# Side-chain swaps in a nanobody against a flatworm replication factor C protein

The target is a replication factor C C-terminal domain-containing protein from Platyhelminthes.

Target sequence: MVTSENVFKVCDEPHPMLVKQLLDECVKGQLSAAHKILRHLWTLGYSAEDILSILFRVLKNHPMEEYIKLEFLREVGLVHLRVAEGLGTHLQLAGLVARLCKVVLPGSAV

Starting nanobody, numbered sequentially along the chain: QVQLVESGGGLVQPGRSLRLSCAASGYTISDYTIAWYRQAPGKQRELVASILGNGRTYYADSVKGRFTISRDNGKNTVYLQMNSLKPEDTAVYYCNVYPRDYWGQGTQVTVSS

In silico complex, binder last:
């Protein structure tokens, strides 16, 4: 799991590996596991904006089917807009995670 | 689990149309993401079109404007309407439920003068 690119700058942004793990669970449709990681990020004190910024970066480079990646990017972008407009609750991220998991496994994720 | 059967292929002249069917049995596919892929001899399998559970569609650039993917939940079937067929559309066409790795035998489409 750890790669040579796992070296990160000293700053207050979420550790990209946790956000990559969150995305990995979404790609598998594992809603419960994805929510656990999201909650962990919340307990570490990261804002919705911080989590979304890293998620967007990780998603752009994630190996996945192009049409699924485009749908994920669309959903992330829409939630990012809502958060930037002042709707910055972590409920937006919980909804995002649910919708991403549903793209992959609608029957299993719900 | 999910069983998908492709049909509707054949030999046609350039410029003609075909409609492929991907029928599911043993499970309702109304909310699932379904994709059509094709594989020409000696080439890798490539995405042609997909329809997501929410109804959004995606197309490869090479087929945009000529092919239309659609879903009929009453028949538990996804269709690929292929208009203005070209020789480069010749391939075996497969449907797939994302992210499952189930591939049937496919249906052959041959576009030749």
């Amino acid at each position: 799991m750890v790669t040579s690119e796992n070296v990160f700058k000293v700053c207050d942004e979420p550790h990209p590996m946790l956000v990559k793990q969150l995305l990995d669970e979404c790609v598998k449709g594992q809603l419960s596991a994805a929510h656990k990681i999201l909650r962990h990020l919340w307990t570490l004190g990261y804002s919705a904006e911080d989590i979304l910024s890293i998620l967007f970066r990780v998603l752009k480079n994630h190996p996945m089917e192009e049409y699924i990646k485009l749908e994920f990017l669309r959903e992330v972008g829409l939630v990012h807009l809502r958060v930037a407009e002042g709707l910055g609750t972590h409920l937006q991220l919980a909804g995002l995670v649910a919708r991403l998991c549903k793209v992959v496994l609608p029957g299993s994720a719900v | 689990q999910v069983q998908l059967v492709e049909s509707g292929g054949g030999l046609v002249q350039p410029g003609r149309s075909l409609r492929l069917s991907c029928a599911a049995s043993g499970y309702t596919i109304s909310d699932y993401t379904i994709a059509w892929y094709r594989q020409a001899p000696g080439k890798q399998r490539e995405l042609v079109a997909s329809i997501l559970g929410n109804g959004r569609t995606y197309y490869a650039d090479s087929v945009k404007g000529r092919f239309t993917i659609s879903r009929d939940n009453g028949k538990n079937t996804v269709y690929l309407q292929m208009n203005s067929l070209k020789p480069e559309d010749t391939a075996v066409y497969y449907c797939n439920v994302y992210p499952r790795d189930y591939w049937g035998q496919g249906t052959q489409v041959t576009v030749s003068s």

Every structure and binding outcome here comes from computation, not experiment.

## The CDR loops around target Tyr67 and Glu71

The first mutant combines R56S and P99H. In CDR2, Arg56 forms a salt bridge with target Glu71 while lying against the like-charged Arg74; in CDR3, Pro99 rests on target Val104. The mutant is predicted to bind worse than the starting design. It has no reliable modelled placement, and although losing the salt bridge may matter, the swaps cannot be judged separately.

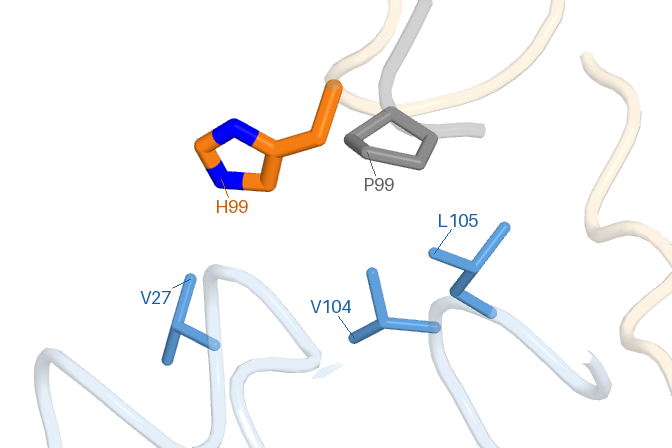
P99H near target Val27, Val104 and Leu105, with the old side chain gray, the new one orange and target residues blue. Here and below, any dashes link polar atoms that lie close in one sampled model; a bond that most other predictions lack is treated as absent in the text.

S50F and Y58W both enlarge CDR2 side chains that touch target Tyr67. Tyr58 also meets target Leu70 and hydrogen-bonds to Glu71. The predicted effect is strongly negative, and the model cannot settle on a complex. Two bulkier rings may crowd Tyr67, and both hydroxyls are gone.

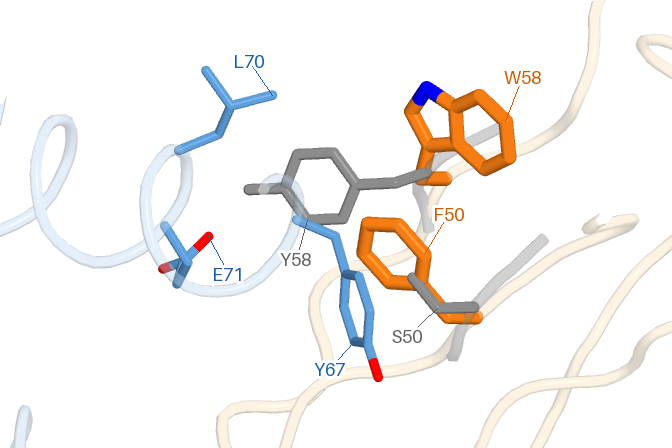
Y58W and S50F with target Tyr67, Leu70 and Glu71.

Next, Y32W enlarges the CDR1 ring lying on target Pro106, while R56S again removes the arginine paired with target Glu71. Predicted binding is weaker, with no dependable geometry. R56S is common to two setbacks, which suggests that the starting interface relies on the arginine, though neither mutant isolates it.

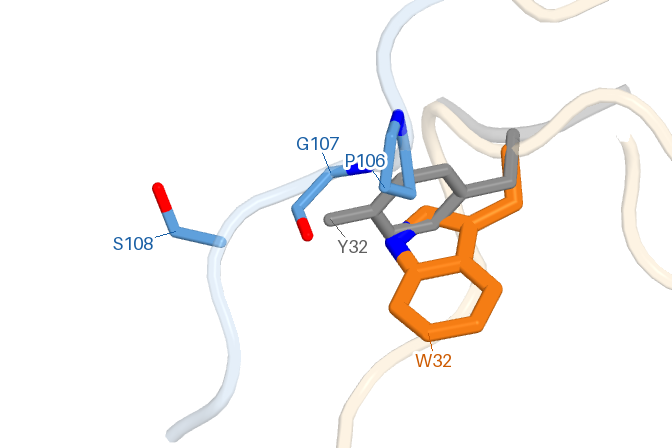
Y32W beside target Pro106, Gly107 and Ser108.

## CDR1 and the target stretch from Lys102 onward

Y32W, at the Pro106 contact, is now paired with Y27R, at a CDR1 position that has no consistent contact. This mutant is predicted to bind better and becomes the working design. Trp32 stays on target Pro106, Arg27 grazes target Val110, and binder Asp31 eases away from Pro106. A broad indole is a plausible partner for a proline ring, but either swap could supply the gain.

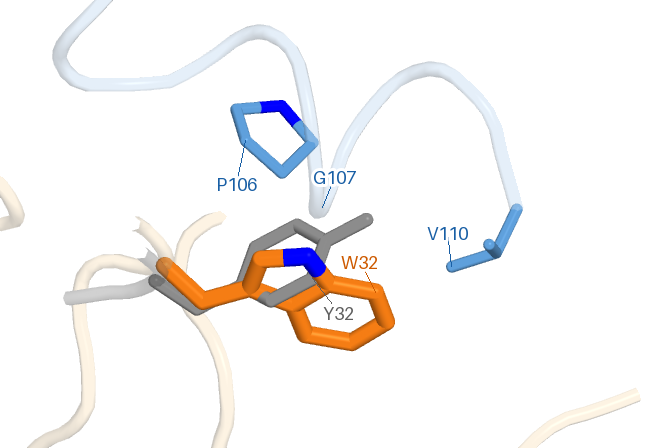
Y32W with target Pro106, Gly107 and Val110.

D31W, S50M and P99L put larger hydrophobic groups in all three loops. Asp31 only brushes target Lys102 and Pro106, Ser50 touches target Tyr67, and Pro99 now lies against target Gly107 and Ser108. The combination is computed to be highly unfavorable. No trustworthy complex emerges; the added bulk may not fit at one or more sites.

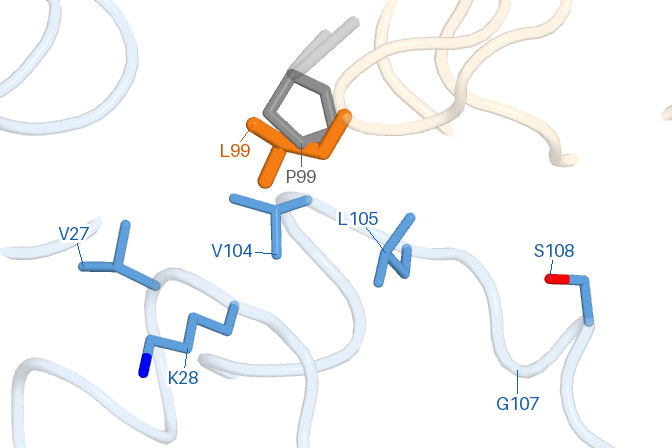
P99L among target Val27, Lys28, Val104, Leu105, Gly107 and Ser108.

T33M comes together with R56S and P99H. In CDR1, Thr33 touches target Tyr67 and hydrogen-bonds to the backbone of target Val103; Arg56 holds its salt bridge to Glu71, and Pro99 sits by Gly107 and Ser108. Predicted binding is much stronger, and all three swaps enter the working design.

The nanobody settles into a different position. Met33 reaches across target Tyr67, Ile68 and Val104, and its backbone hydrogen-bonds to that of Leu105. Ser56 hydrogen-bonds to Glu71, and His99 touches Ser108. Elsewhere, binder Asp31 gains a salt bridge to target Lys102, Ser50 a hydrogen bond to Tyr67, and Leu52 a contact with Val103. Binder Tyr37 loses its hydrogen bond to target Glu65, and Tyr58 lets go of Leu70 and Glu71.

A flexible methionine filling a hydrophobic patch is an attractive explanation, since the other two swaps were unfavorable as a pair. That was before Arg27 and Trp32 were present, however, so T33M cannot take sole credit.

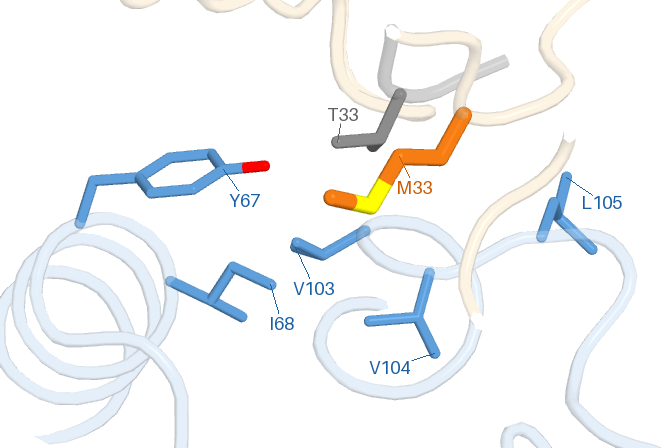
T33M with target Tyr67, Ile68, Val103, Val104 and Leu105.

D31P, made alone, replaces the aspartate now paired with target Lys102. The mutant is predicted to bind far worse, and its placement is uncertain. Proline cannot form the salt bridge and also restricts the backbone, so the cost could lie in charge, CDR1 shape or both.

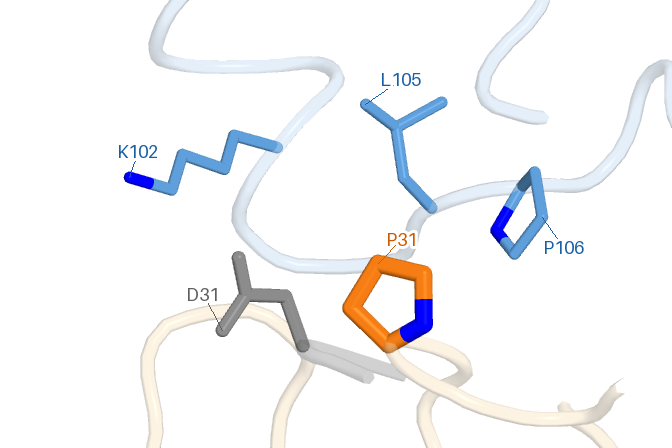
D31P near target Lys102, Leu105 and Pro106.

## The hydrophobic patch and the CDR3 edge

Y58D exchanges the CDR2 ring resting against target Tyr67 for a short acid. The predicted effect is large and negative, leaving no credible binding arrangement. Loss of aromatic packing is a likely cause, perhaps compounded by placing a charge beside the target ring.

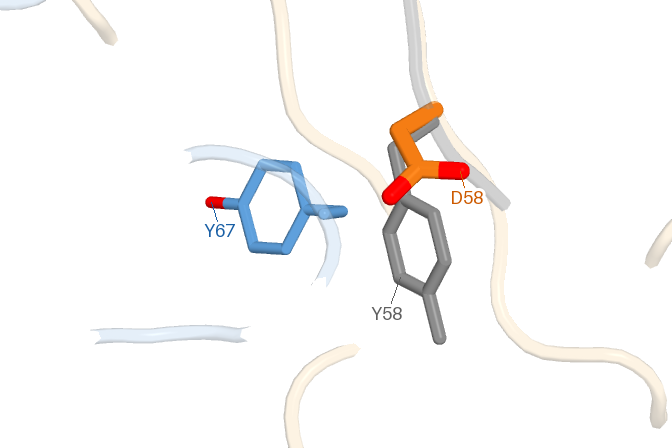
Y58D overlaid on the earlier design's pose, with target Tyr67.

L52R, N54R and H99F are tested together. Leu52 nestles among target Tyr67, Glu71 and Val103, Asn54 hydrogen-bonds to Glu71, and His99 touches Ser108. Predicted binding is far weaker, and the model finds no convincing fit. Arginines might seem suited to Glu71, but they probably disturb the close fit of two smaller residues. The share due to Phe99 is unknown.

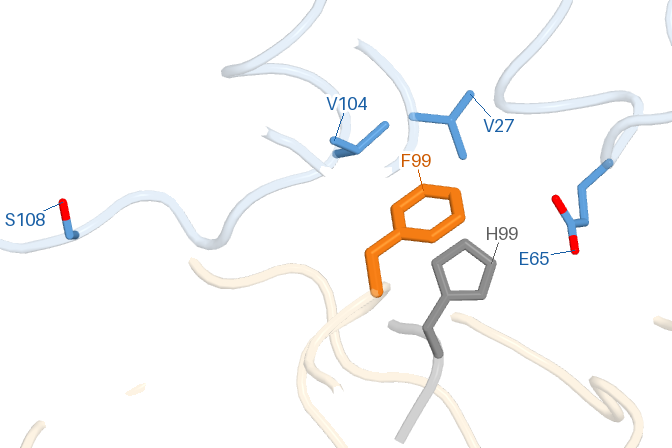
H99F with target Val27, Glu65, Val104 and Ser108.

V97Q puts a longer, polar side chain where CDR3 meets target Pro106. Predicted binding is essentially unchanged, and Val97 stays. Gln97 keeps the proline contact, while binder Asp31 and His99 add packing against target Lys102 and Lys28, respectively. This contact apparently does not require a purely hydrophobic side chain.

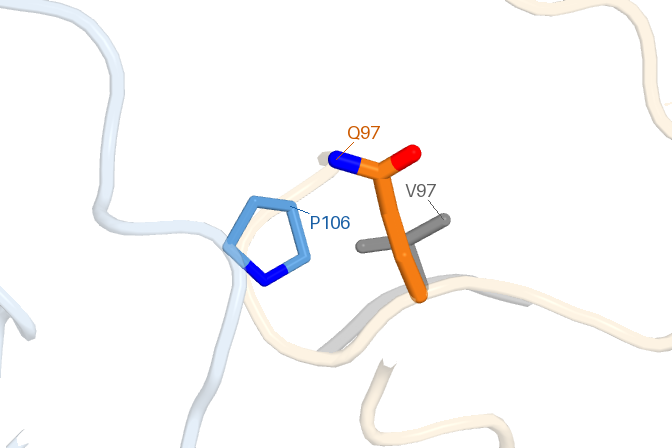
V97Q against target Pro106.

S50L, Y58I and H99F remove polar groups at three sites. Ser50 hydrogen-bonds to target Tyr67, Tyr58 leans on the same ring, and His99 meets target Ser108. The set is computed to be very unfavorable and yields no well-defined complex. Every mutant that enlarges Ser50 has fared badly in prediction, hinting at limited room, but each has carried other swaps.

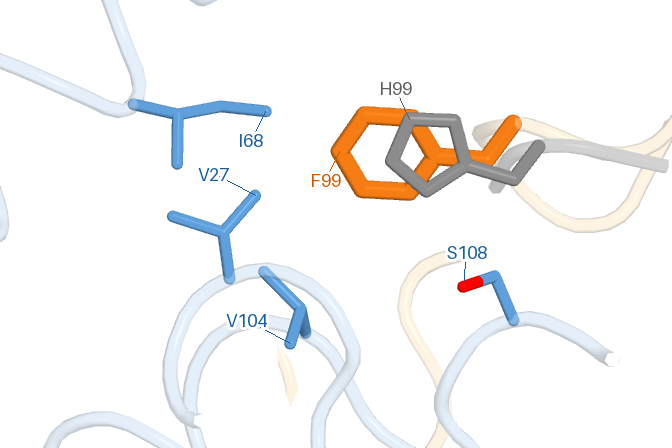
H99F superimposed on the earlier design's pose, with target Val27, Ile68, Val104 and Ser108.

L52I only moves a branch in the side chain that touches target Tyr67, Glu71 and Val103. The mutant is predicted to bind much worse. Of those partners, Ile52 keeps just Glu71. The Asp31 salt bridge to target Lys102 disappears, as do the Met33 contact with Val104 and a backbone hydrogen bond between binder Gly53 and target Val103. Trp32 picks up target Leu105, evidently too little to compensate. Leucine's exact shape seems to seat CDR2 and, through it, CDR1.

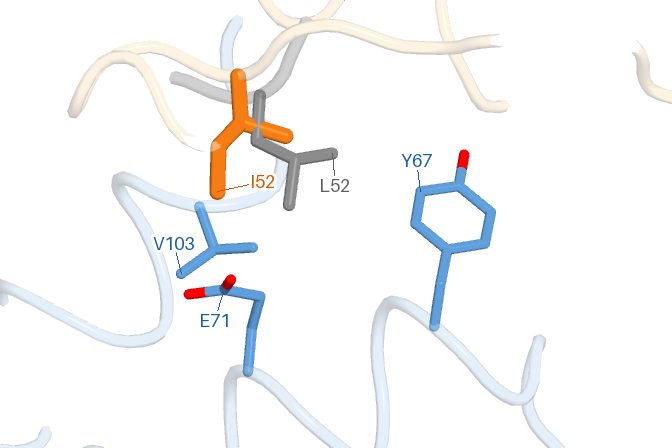
L52I with target Tyr67, Glu71 and Val103.

L52N changes that same leucine, and Y98T shortens the CDR3 tyrosine spanning target Glu65, Ile68 and Val104. Their joint predicted effect is sharply negative, with the nanobody's position unresolved. Both swaps withdraw nonpolar surface from the hydrophobic patch, a likely cost that cannot be divided between them.

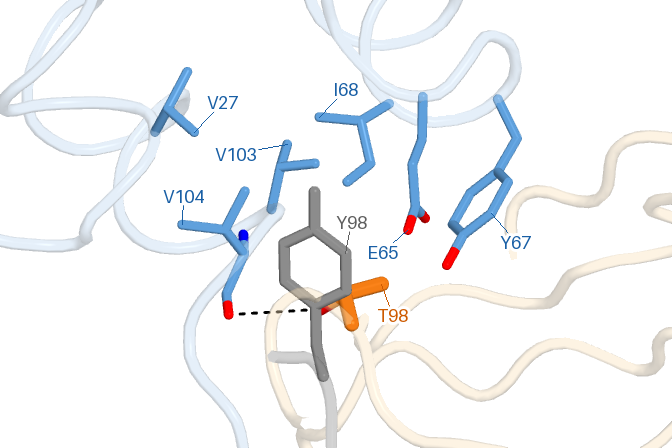
Y98T with target Val27, Glu65, Tyr67, Ile68, Val103 and Val104.

## The charged rim and the CDR2 strand

D31E lengthens the acid paired with target Lys102, and S56T adds a methyl group to the serine bonded to target Glu71. The predicted effect is neutral, so neither is kept. Glu31 preserves the salt bridge, Thr56 keeps the hydrogen bond and also nudges against Glu71, and His99 gains contact with target Lys28. These sites seem to tolerate modest size changes when the functional group survives.

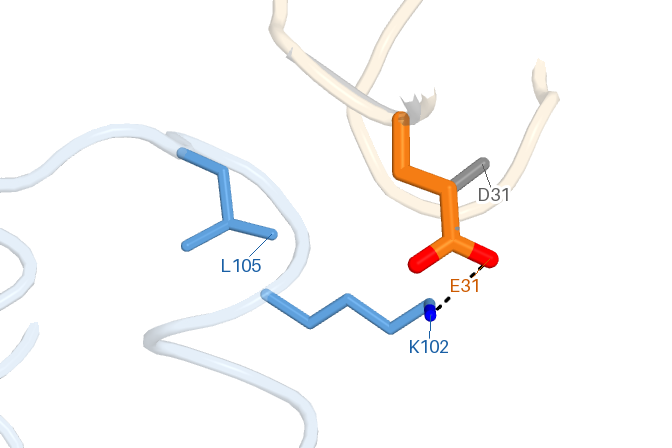
D31E near target Lys102 and Leu105.

N54K substitutes a long cation for the amide that hydrogen-bonds to target Glu71. The swap is computed to be strongly unfavorable. Lys54 forms a salt bridge with target Glu75 but also comes close to the positive Arg74. The Asp31–Lys102 salt bridge is lost, and both Leu52 and the Gly53 backbone release target Val103. The new ion pair appears to be a poor trade for a well-seated loop.

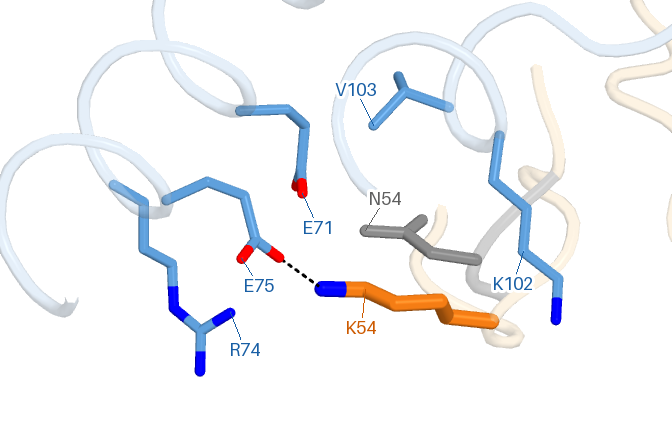
N54K with target Glu71, Arg74, Glu75, Lys102 and Val103.

Y58I now appears by itself, replacing the ring against target Tyr67 with a branched aliphatic group. Predicted binding is much weaker. Ile58 still touches Tyr67, but binder Ser50 loses its hydrogen bond to that residue. Hydrophobicity alone seems insufficient; the flat tyrosine may help align Tyr67 with Ser50.

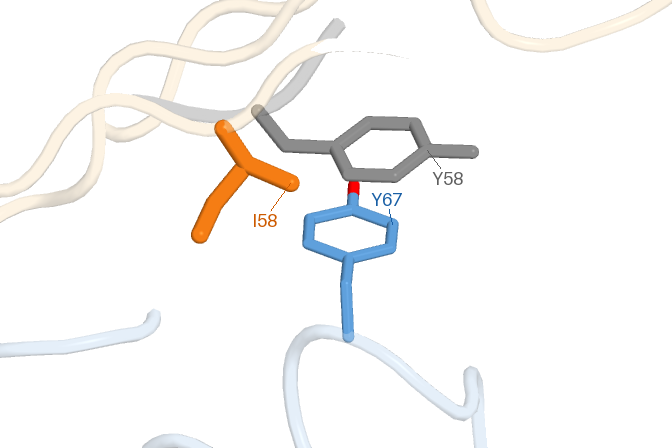
Y58I beside target Tyr67.

With Y58G, the side chain facing target Tyr67 is removed altogether. This mutant is predicted to bind far worse and cannot be placed with confidence. Glycine offers no packing and may loosen the strand. Together with the aspartate and isoleucine results, this points to a need for the ring.

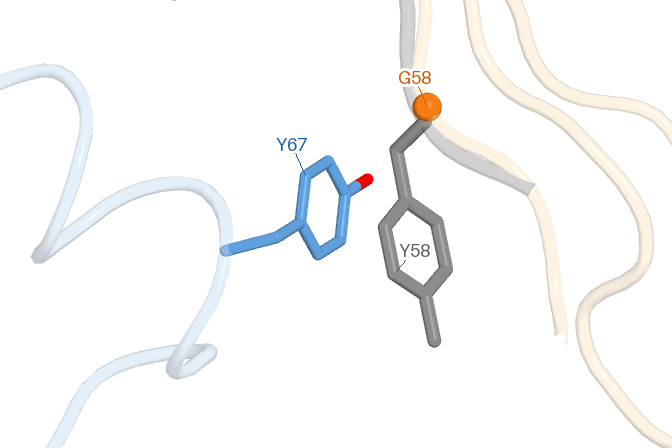
Y58G laid over the earlier design's pose, with target Tyr67.

T57I alters the CDR2 residue between Ser56 and Tyr58, which makes no lasting contact with the target. The predicted effect is positive, and Ile57 joins the working design. It has no persistent target contact either, so the contacts do not explain the gain.

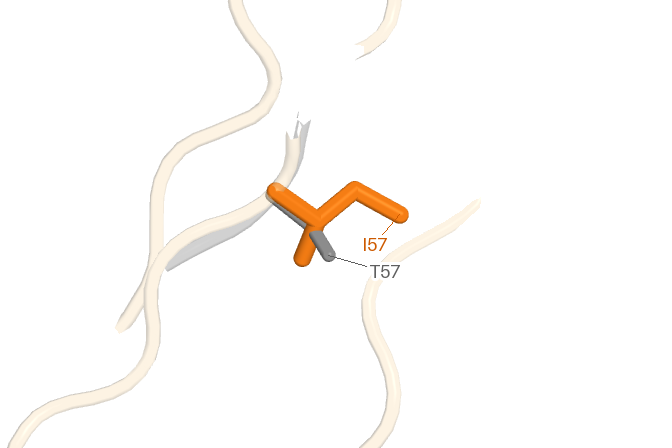
T57I, with no target residue close enough to draw.

## The whole interface

The best design carries Y27R, Y32W, T33M, R56S, T57I and P99H. It is predicted to bind far better than the starting nanobody, and its interface is modelled with confidence.

Final sequence: QVQLVESGGGLVQPGRSLRLSCAASGRTISDWMIAWYRQAPGKQRELVASILGNGSIYYADSVKGRFTISRDNGKNTVYLQMNSLKPEDTAVYYCNVYHRDYWGQGTQVTVSS

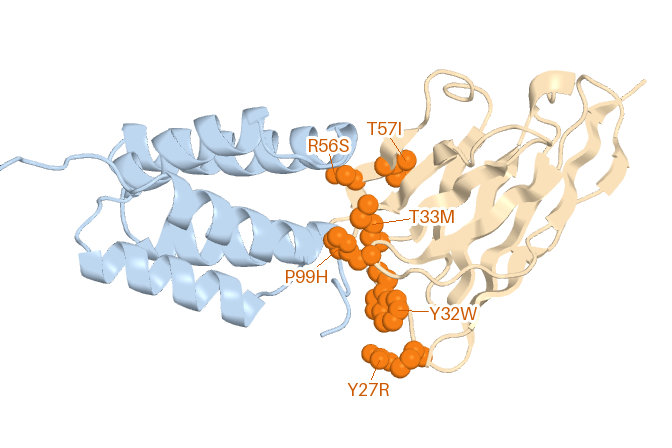
The final complex, with the target pale blue, the binder pale orange and side chains that differ from the start as orange spheres.

The predictions favor close coverage of the hydrophobic patch formed by target Tyr67, Ile68, Val103 and Val104. Binder Met33, Leu52 and Tyr98 supply it, while Tyr58 and the small hydroxyl-bearing Ser50 attend to Tyr67. Single swaps give the firmest support to leucine at 52 and tyrosine at 58. Backbone hydrogen bonds from Met33 to target Leu105 and from Gly53 to target Val103 secure this core in the model.

Around it, the predictions favor an acid at binder position 31 for target Lys102, and short, neutral hydrogen-bonding side chains at 54 and, once the nanobody has shifted, at 56 for target Glu71. Trp32 covers target Pro106, helped by valine or glutamine at 97. In CDR3, His99 and Arg100 hydrogen-bond to the backbones of target Val27 and Gly107, respectively.

They disfavor proline at binder position 31, a long cation at 54, loss of the ring at 58, and even a subtle reshaping of Leu52. Added bulk at 50 and phenylalanine at 99 also look risky, though both appear only in combinations. Here, a new contact is not expected to help if it unseats the existing ones.